# Exploring a nanobody's interface with a Shewanella glutathione S-transferase-like protein

The target is a glutathione S-transferase-like protein from Shewanella: MITLYGTPNTRSVRVLWALEETGIAYDYRKMDLKGGECRQAEYLAINPNGKVPALVDGDLTLLETNAICHYIAELGTDLLPNDIKARAKVRQWNDFALSELEVAPWMLLKNQLIYPSDERLAPEALRSTMVWESQRAQGILILALEHQDYLLPTGFSLADIHICVGLLMHFKTDLPLRPELLPYLKRCMSRPAIARLQAMGELPPLPL

The starting binder is a nanobody, numbered sequentially along its chain: EVQLVESGGGLVQAGGSLRLSCVASGITISGRVLAWYRQPPGNERDWVATILRSSTSYADSVKGRFTVSRDNAKNTLYLQMNSLEPEDTATYYCWDWIGNIWGQGTLVTVSS

Here is the predicted structure of the unmutated complex.
């Protein structure tokens, strides 16, 4: 039995999305971040970092959202192609999502909400650099999607989950989103798994 | 430190109108993704409307009757509710997606 520890409307949403796409049975433990539940001894025994998400599967405790999503995709069907070269492209896009696309909105969120006040960068200077990083990453995506519905020609995959979450994070940080990417984002967000996450209160319906 | 406070709920006759307010403190609402949800008595919390920058979307059950808007100068989100029906009876919550913060709710009761 898989147990997922998470919190609504965090980056853990991609783990829930992967679980819903695969149909794997899981127990979802909603953690009270604001009430400090992740800092309690009970949870620290599971995840010493005090963060969500965390996945437990028997004797496996797995941290880091992208690692968890990949584990789920390997257990299930429909998120990873069988061909080793196609799987390499999924891994390439997963790395791109984390290191090229998501870094800009995540850095802005950390600077605004997480860093101690005396460690924060001047917001305008940081935003200027993050806009540049984000626009470059989006340009690469626009080219990759010019003639196909999803990042892989075989269809929707884990790559699309990671990329779409990265794009959604742009709305959280007021980073410009290129209009050429909106059809792709709408396509992914129309999937039945997303409707289920919205019904669970994990993601609001967005006017895309 | 960040708070959302709803107000404007109350008892109203079917066919009537109410405007709900959600005042934010500790954040600036300009540009943020904000939503209204409602929880009918004894039921789950349902999505009502989302505002994302200047774009809006609505649940089918409220389209054409409800309008979400924001006033950046007052740091306030509004829900204008017209042509109210008994099934609109619920506690209404505003929600900041970025901070994952809910208000305490304001009760709307629509009588026939």
């Amino acid at each position: 039995m898989i147990t997922l520890y998470g919190t609504p409307n965090t980056r853990s949403v991609r783990v829930l999305w992967a679980l819903e796409e695969t149909g794997i049975a899981y127990d979802y433990r909603k953690m009270d971040l604001k009430g400090g539940e992740c800092r309690q001894a009970e949870y620290l025994a599971i995840n010493p970092n005090g963060k969500v998400p965390a996945l437990v599967d028997g004797d496996l405790t797995l941290l880091e959202t992208n690692a968890i999503c990949h584990y789920i995709a390997e257990l299930g069907t429909d998120l990873l192609p069988n061909d080793i070269k196609a799987r390499a492209k999924v891994r390439q896009w997963n790395d791109f999502a984390l290191s090229e696309l998501e870094v800009a909105p995540w850095m802005l969120l950390k600077n605004q909400l997480i860093y101690p006040s005396d460690e924060r960068l001047a917001p305008e200077a940081l935003r200027s650099t993050m806009v540049w990083e984000s626009q470059r990453a989006q340009g690469i995506l626009i080219l990759a999607l010019e003639h196909q519905d999803y990042l892989l020609p075989t269809g929707f995959s884990l790559a699309d989950i990671h990329i779409c979450v990265g794009l959604l994070m742009h709305f959280k940080t007021d980073l410009p989103l290129r209009p050429e990417l909106l059809p792709y984002l709408k396509r992914c967000m129309s999937r039945p798994a997303i409707a289920r996450l919205q019904a669970m209160g994990e993601l609001p319906p967005l006017p895309l | 430190e960040v708070q959302l406070v709803e107000s404007g709920g109350g008892l109203v006759q079917a066919g009537g109108s109410l405007r709900l307010s959600c005042v934010a403190s500790g954040i600036t609402i300009s540009g943020r993704v904000l939503a209204w949800y409602r929880q009918p008595p004894g039921n789950e919390r349902d999505w009502v409307a989302t505002i994302l920058r200047s774009s809006t979307s609505y649940a089918d059950s409220v389209k054409g009757r409800f309008t979400v808007s924001r006033d950046n100068a007052k740091n306030t989100l509004y829900l204008q509710m017209n042509s109210l029906e008994p099934e609109d009876t619920a506690t209404y919550y505003c929600w900041d997606w970025i901070g994952n913060i809910w208000g305490q709710g304001t009760l709307v009761t629509v009588s026939s």

Nothing here is measured in an assay; all structures and effects on binding are a model's predictions.

## Round 1: p.Leu52Ile, p.Ser55Phe and p.Trp95Tyr

Binder Leu52 rests against target Phe171, Leu206 and Pro207, binder Ser55 against Pro207, and binder Trp95 against target Asn9 and Pro204. Do these replacements hurt predicted binding?

Yes, they do, and the starting design stays. The variant has no reliable pose, so contacts cannot explain the loss.

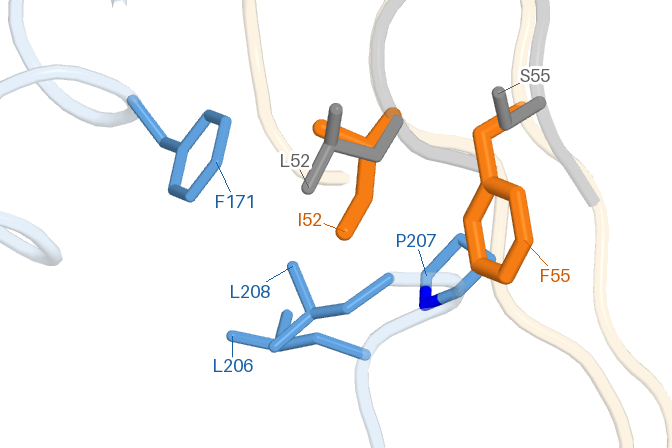
p.Leu52Ile and p.Ser55Phe overlaid on the earlier pose, with old side chains gray, new ones orange, and target Phe171, Leu206 and Pro207 blue. In every panel, a dashed line is a polar contact in that particular model; the text goes by what most predictions agree on, which may be fewer bonds.

## Round 2: p.Trp97Phe and p.Gly99Tyr

In the binder's CDR3 loop, Trp97 touches target Leu168, Lys172, Leu203, Pro204 and Leu206, while Gly99 has no steady partner. Does binding get worse or better with this pair?

Worse, the model predicts, and the pair is dropped. Its placement is uncertain, but phenylalanine may be too small to span tryptophan's patch.

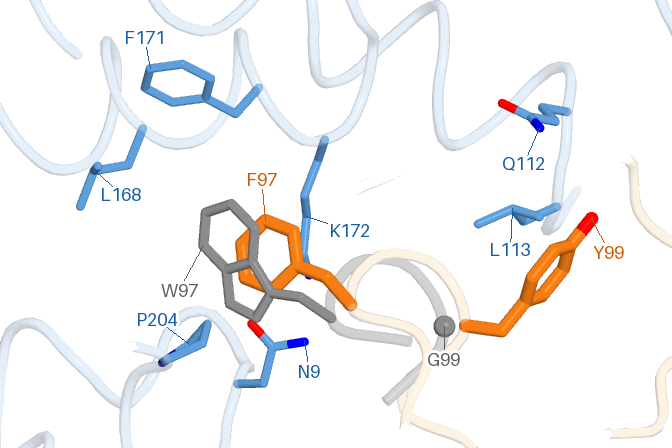
p.Trp97Phe and p.Gly99Tyr near target Leu113, Lys172 and Pro204.

## Round 3: p.Thr50Phe, p.Ser57Gly and p.Asn100His

Binder Thr50 and Asn100 hydrogen-bond to the target backbone at Pro205 and Pro8, respectively, and Thr50 joins binder Ser57 against target Pro207. How would you describe the impact of replacing all three?

Negative for predicted binding, so none is kept. No dependable pose emerges, though phenylalanine's lack of a hydroxyl could cost a hydrogen bond.

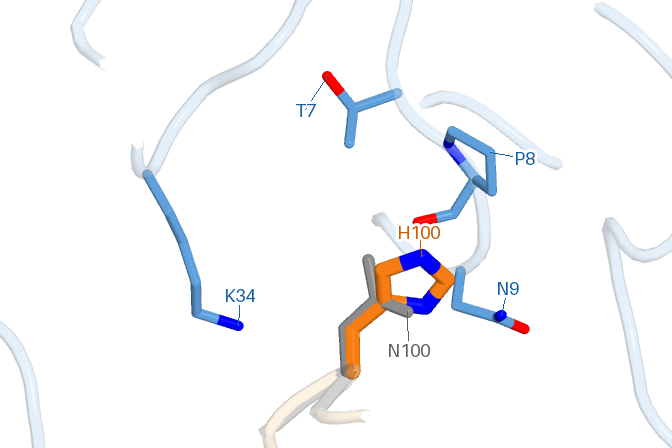
p.Asn100His overlaid on the earlier pose, near target Pro8 and Asn9.

## Round 4: p.Thr56Phe, p.Ser57Glu and p.Asn100Val

On the binder, Thr56 grazes target Pro207, Ser57 sits against it, and Asn100 bonds to the backbone of target Pro8. Does this set hurt binding?

Yes, binding is expected to weaken, and the starting design remains. The model cannot place the variant with confidence, leaving the cause open.

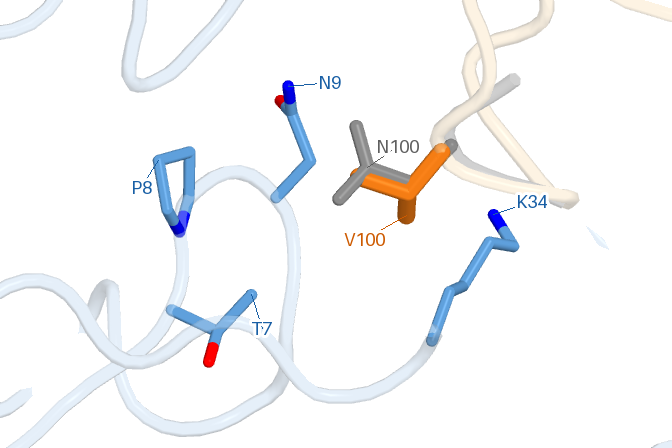
p.Asn100Val overlaid on the earlier pose, beside target Pro8 and Asn9.

## Round 5: p.Arg53Val, p.Ser57Tyr and p.Ile98Glu

Binder Arg53 holds the target through packing at Phe171, a salt bridge to Asp174 and a hydrogen bond to Leu175's backbone. Binder Ser57 touches target Pro207, and binder Ile98 target Lys172. Is binding worse or better with these replacements?

Worse, by prediction, and they are discarded. The pose is unresolved, but valine cannot supply arginine's polar interactions, which may contribute.

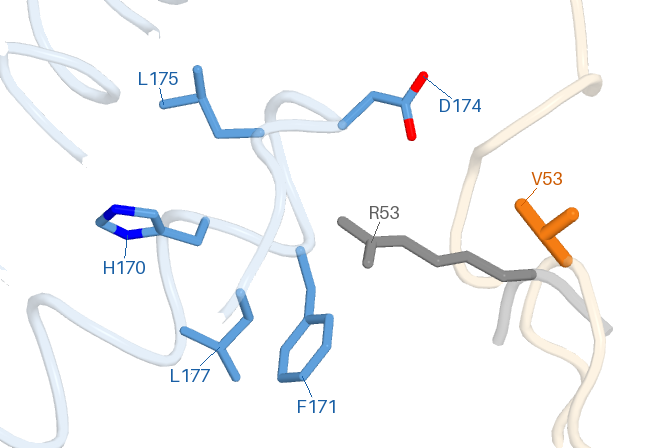
p.Arg53Val overlaid on the earlier pose, with target Phe171, Asp174 and Leu175.

## Round 6: p.Ser55Lys and p.Ser57Ala

Both serines belong to the binder's CDR2 loop and lie against target Pro207. What impact would you expect on binding?

A positive one, in the model, and this becomes the best design so far. Both new residues keep that contact. Lys55 also packs against target Leu208 and hydrogen-bonds to its backbone, despite the like charge of target Lys186 nearby. Elsewhere, binder Trp97 gains a backbone hydrogen bond to target Asn9. Lysine's longer reach along the target's tail may help, although alanine's share cannot be separated.

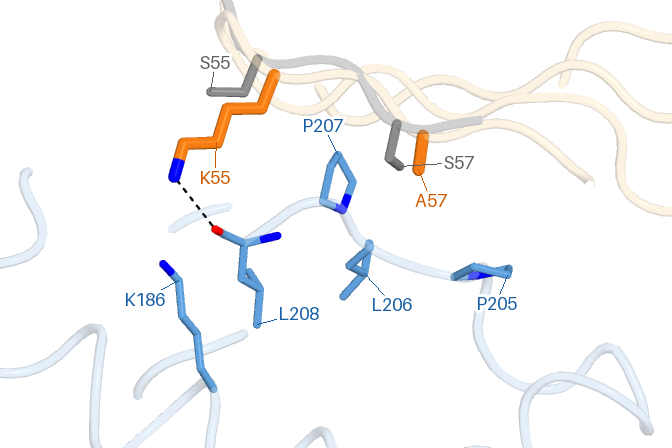
p.Ser55Lys and p.Ser57Ala with target Lys186, Pro207 and Leu208.

## Round 7: p.Arg32Asn and p.Leu52Val

Binder Arg32, in CDR1, only brushes target Gln112, while binder Leu52 meets target Phe171, Leu206 and Pro207. Does shortening both hurt binding?

Yes, predicted binding falls, and neither replacement is kept. There is no trustworthy pose, though valine may cover the hydrophobic patch less well.

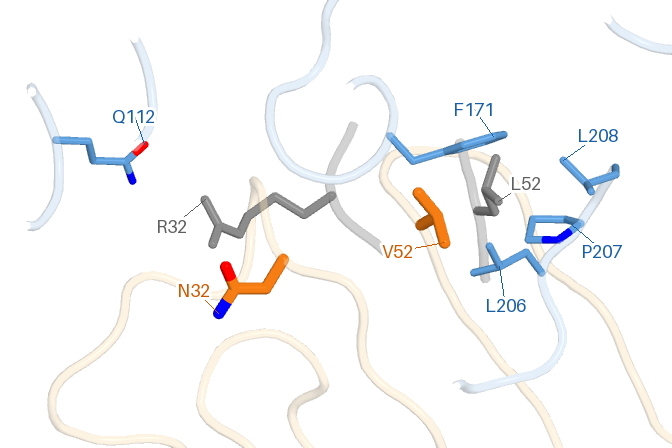
p.Leu52Val and p.Arg32Asn near target Gln112, Phe171 and Leu206.

## Round 8: p.Lys55Tyr and p.Trp95Phe

Binder Lys55 engages target Pro207 and Leu208, and binder Trp95 touches target Asn9 and Pro204. Can you tell whether binding gets worse or better?

Far worse, according to the prediction, so the round 6 design stays. Without a credible pose, the loss cannot be traced to particular contacts.

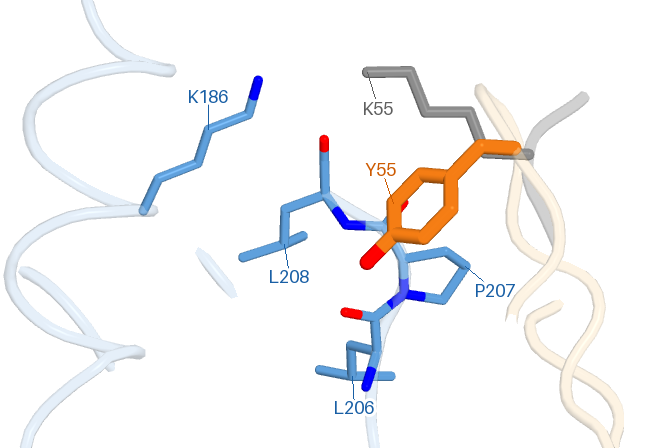
p.Lys55Tyr overlaid on the earlier pose, near target Lys186, Pro207 and Leu208.

## Round 9: p.Ser54Asp, p.Gly99Ser and p.Asn100Asp

Binder Ser54 and Gly99 make no lasting contact, and binder Asn100 now leans on target Asn9. How would you describe the impact of this trio?

Strongly positive for predicted binding, and all three are carried forward. Asp54 still has no steady partner, Ser99 meets target Leu113, and Asp100 keeps Asn9 while adding a backbone hydrogen bond to target Lys34. Binder Ile98 gains target Leu109, Leu113 and Thr173, although binder Trp95 and Trp97 lose some packing. CDR3 may be settling more favorably, and added negative charge may suit the nearby target lysines, but no single replacement can take the credit.

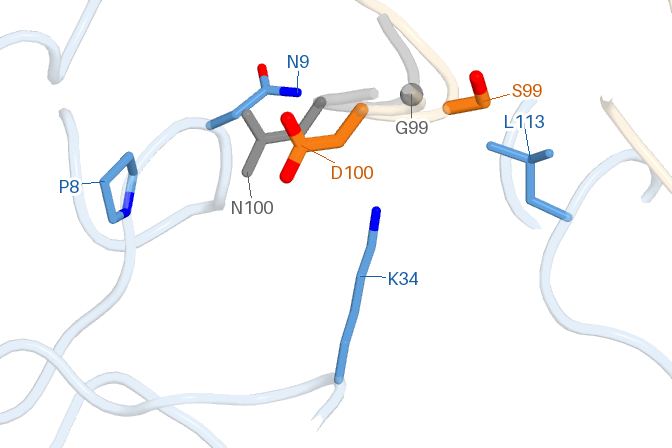
p.Asn100Asp and p.Gly99Ser with target Asn9, Lys34 and Leu113.

## Round 10: p.Gly31Ser and p.Asp100Gln

Binder Gly31 skims target Phe171 and Asp174, while binder Asp100 contacts target Asn9 and Lys34. Do these replacements hurt binding?

Yes, severely in the model, and both are dropped. Ser31 hydrogen-bonds to Asp174, and Gln100 trades the Lys34 bond for one to target Pro8's backbone. Binder Ile98 loses target Thr173. Giving up the short, charged aspartate may outweigh the new hydrogen bonds.

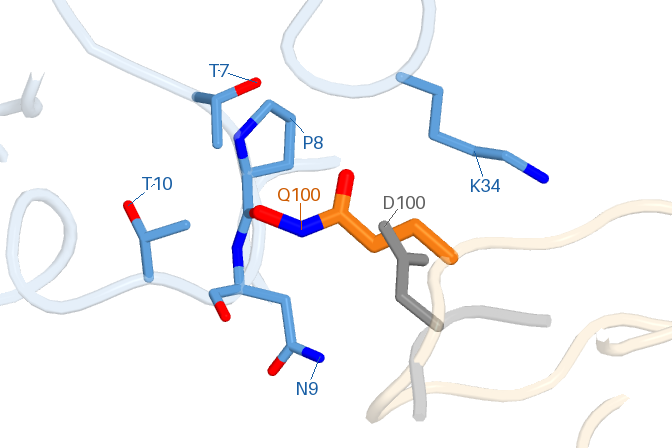
p.Asp100Gln among target Pro8, Asn9 and Lys34.

## Round 11: p.Ile98Leu and p.Ile101Met

Binder Ile98 nestles among target Leu109, Leu113, Lys172 and Thr173, whereas binder Ile101 hardly reaches target Lys34. Does binding get worse or better?

Better, the model predicts, making this the best design so far. Leu98 keeps those partners except Thr173, and Met101 has no stable contact. Binder Arg32 gains a hydrogen bond to target Gln112, and binder Trp95 regains target Asn9. Leucine branches farther from the backbone than isoleucine, which may ease the loop's fit.

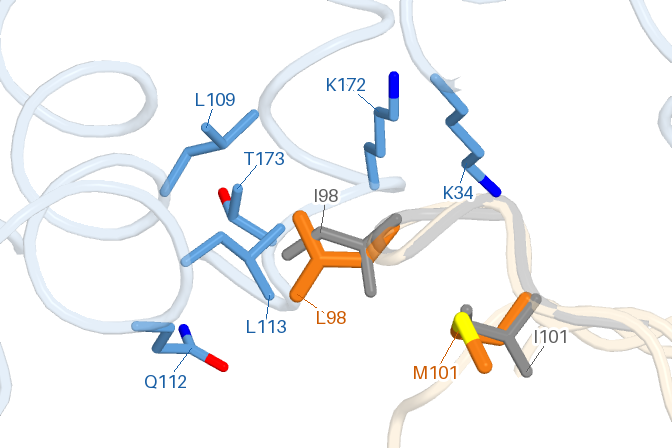
p.Ile98Leu and p.Ile101Met with target Lys34, Leu109, Leu113 and Lys172.

## Round 12: p.Trp97Met and p.Asp100Glu

Binder Trp97 hydrogen-bonds to target Asn9 and covers target Lys172, Pro204 and Leu206; binder Asp100 also touches Asn9. What impact do you expect here?

A strongly negative one on computed binding, so the pair is rejected. Met97 retains only Lys172, and binder Leu52 loses Leu206. Glu100 adds contact with target Thr10, a hydrogen bond to target Arg11's backbone and a salt bridge with Lys172. These gains apparently cannot offset losing the broad indole ring, though glutamate may carry its own cost.

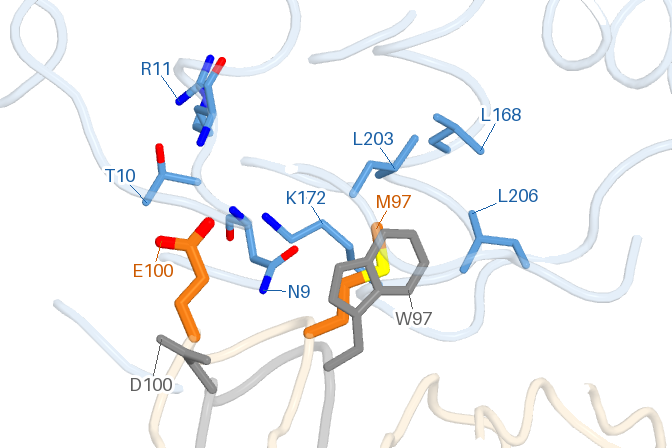
p.Trp97Met and p.Asp100Glu with target Asn9, Arg11, Lys172 and Leu206.

## Round 13: p.Lys55Ser and p.Leu98Ile

Binder Lys55 holds target Pro207 and Leu208, and binder Leu98 touches target Leu109, Leu113 and Lys172. Does restoring the starting residues hurt binding?

Yes, modelled binding weakens, so lysine and leucine stay. Ser55 reaches only Pro207, and Ile98 exchanges Leu113 for target Thr173. This suggests that at least one of the lost contacts is useful.

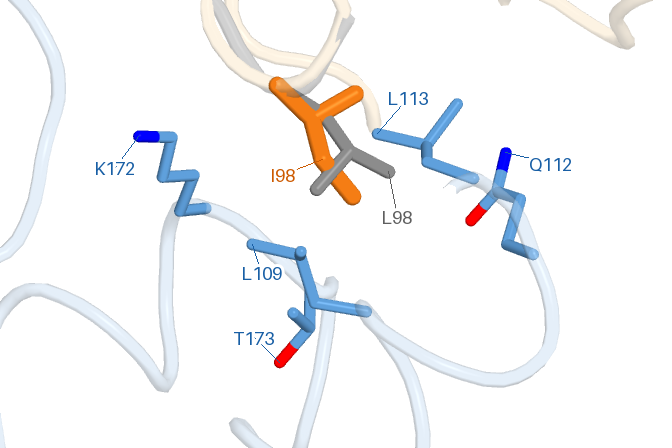
p.Leu98Ile among target Leu109, Leu113, Lys172 and Thr173.

## Round 14: p.Ser30Asn and p.Trp95Ile

Binder Ser30 lightly touches target Asp174, and binder Trp95 lies against target Asn9 and Pro204. Would you say binding gets worse or better?

Much worse, as predicted by the model, and the variant is set aside. Asn30 remains marginal, Ile95 scarcely reaches tryptophan's partners, and the pose shifts. New contacts form, but binder Trp97 loses target Lys172 and binder Leu98 loses target Leu109. The bulk of Trp95 may help position the whole loop.

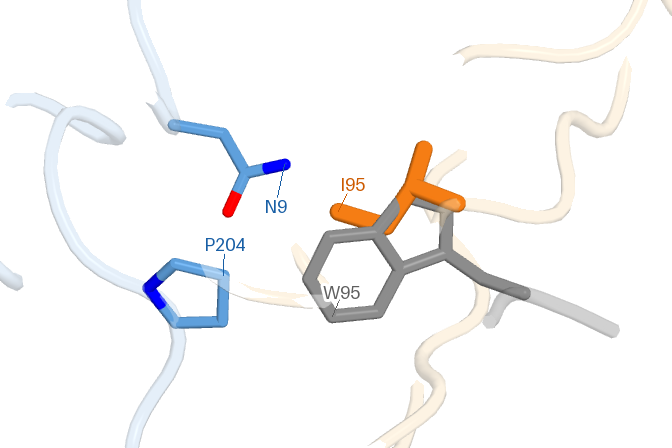
p.Trp95Ile beside target Asn9 and Pro204.

## Round 15: p.Arg53Ala, p.Trp97Ser and p.Leu98Pro

On the binder, Arg53 pairs with target Asp174, Trp97 spans target Asn9, Lys172, Pro204 and Leu206, and Leu98 meets target Leu109 and Leu113. How would you describe the impact of replacing them?

Very negative for predicted binding, and nothing is carried forward. No convincing pose is found. Removing large side chains probably strips away contact, and proline may also distort CDR3.

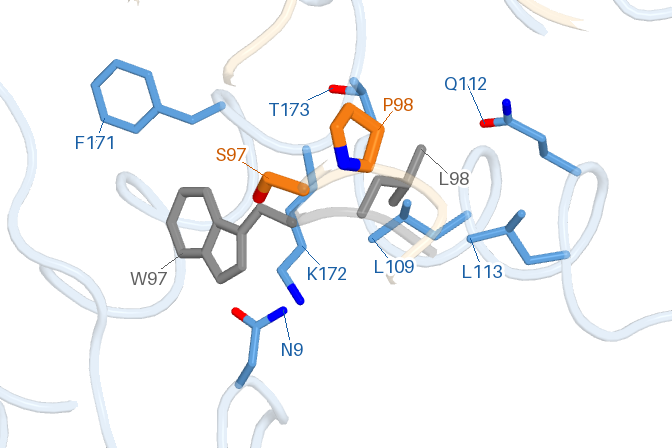
p.Trp97Ser and p.Leu98Pro near target Asn9, Leu109, Leu113 and Lys172.

## Round 16: p.Gly31Asp and p.Leu52Val

Binder Gly31 sits at the fringe of target Phe171 and Asp174, and binder Leu52 covers target Phe171, Leu206 and Pro207. Does this pair hurt binding?

Yes, by prediction, so it is dropped. Asp31 presses against the like-charged Asp174, and Val52 misses Leu206. Binder Arg53 loses Phe171 and its bond to target Leu175. Repulsion and reduced packing could both contribute.

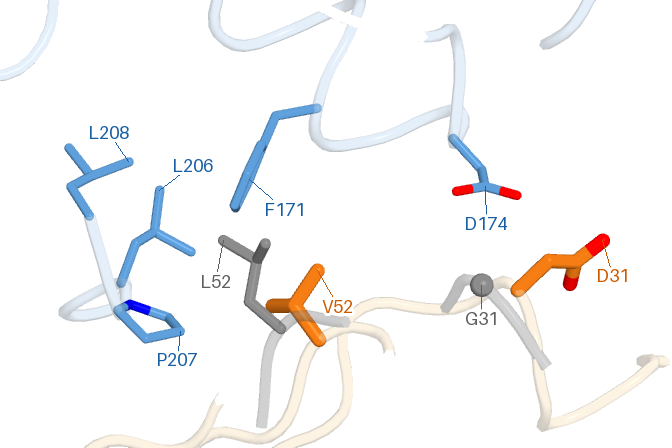
p.Leu52Val and p.Gly31Asp with target Phe171, Asp174 and Leu206.

## Round 17: p.Gly31Asn, p.Lys55Met and p.Thr56His

Binder Gly31 grazes target Phe171 and Asp174, binder Thr56 grazes target Pro207, and binder Lys55 holds target Pro207 and Leu208. Is binding worse or better afterward?

Most likely neither: the prediction is about the same, and the round 11 design stays. Asn31 packs against Asp174, His56 remains peripheral, and binder Leu52 loses target Leu206. Met55 gives up Leu208 but also removes the like charge near target Lys186, so gains and losses may cancel.

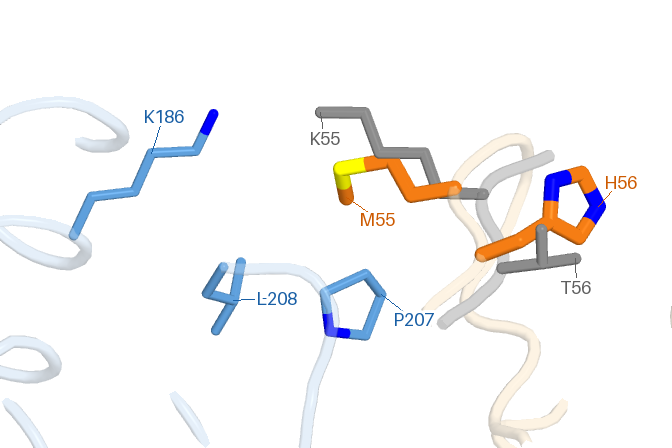
p.Lys55Met and p.Thr56His near target Lys186, Pro207 and Leu208.

## Round 18: p.Ser99Met and p.Asp100Arg

Binder Ser99 now only brushes target Leu113, and binder Asp100 rests on target Asn9. What impact do longer side chains have?

A negative one on expected binding, and they are not kept. Met99 packs against Leu113 and Arg100 adds target Thr10, but binder Arg32 loses its bond to target Gln112. Positive charge may be unwelcome near target Lys34.

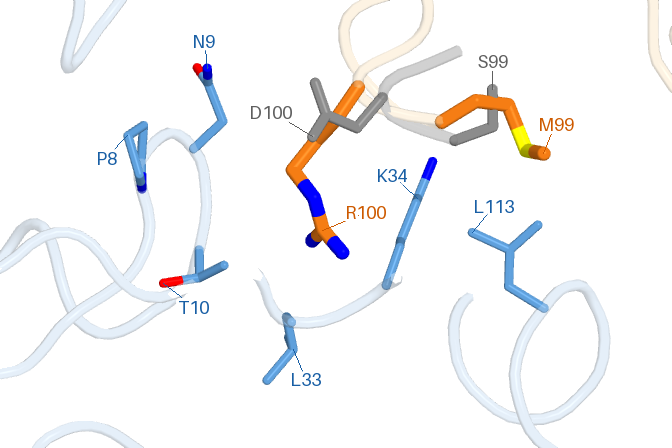
p.Asp100Arg and p.Ser99Met with target Asn9, Thr10, Lys34 and Leu113.

## The resulting design

The best design overall comes from round 11 and carries p.Ser54Asp, p.Ser55Lys, p.Ser57Ala, p.Ile98Leu, p.Gly99Ser, p.Asn100Asp and p.Ile101Met. Its interface is confidently modelled, and it is predicted to bind far better than the start: EVQLVESGGGLVQAGGSLRLSCVASGITISGRVLAWYRQPPGNERDWVATILRDKTAYADSVKGRFTVSRDNAKNTLYLQMNSLEPEDTATYYCWDWLSDMWGQGTLVTVSS

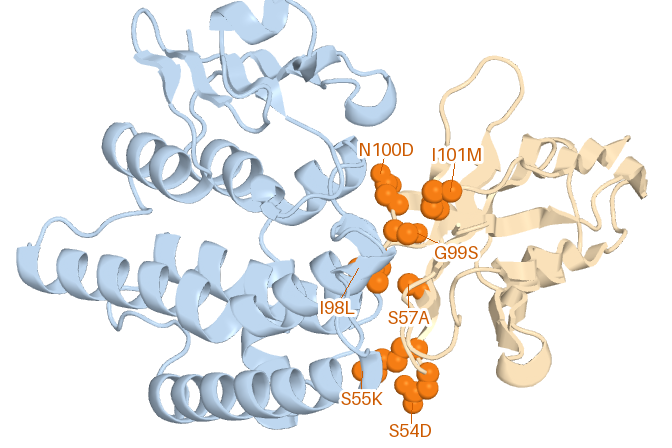
The whole final complex, with the target pale blue, the binder pale orange and side chains that differ from the start as orange spheres.

## What this target wants from a binder

Every round combines replacements, so preferences at single positions are inferences.

The predictions favor a CDR2 that follows the target's proline-rich tail. Binder Thr50 offers a hydrogen bond to target Pro205's backbone, while framework Trp47 packs against the same proline. Leucine at binder position 52 has the reach to join target Phe171 to the tail, and arginine at 53 complements target Asp174. Lysine at 55 with a small alanine at 57 is favored, although methionine at 55 appears tolerable.

In CDR3, the predictions favor large tryptophans at 95 and 97, against target Asn9 and Pro204, and a hydrophobic leucine at 98, against target Leu109 and Leu113. Serine at 99 and a short, acidic aspartate at 100 belong to the combination with the largest predicted gain.

The predictions argue against shrinking binder Leu52, Arg53 or either CDR3 tryptophan, placing an acid at binder position 31 beside target Asp174, or lengthening the side chain at 100. Extra hydrogen bonds or salt bridges do not ensure better predicted binding when existing packing is lost.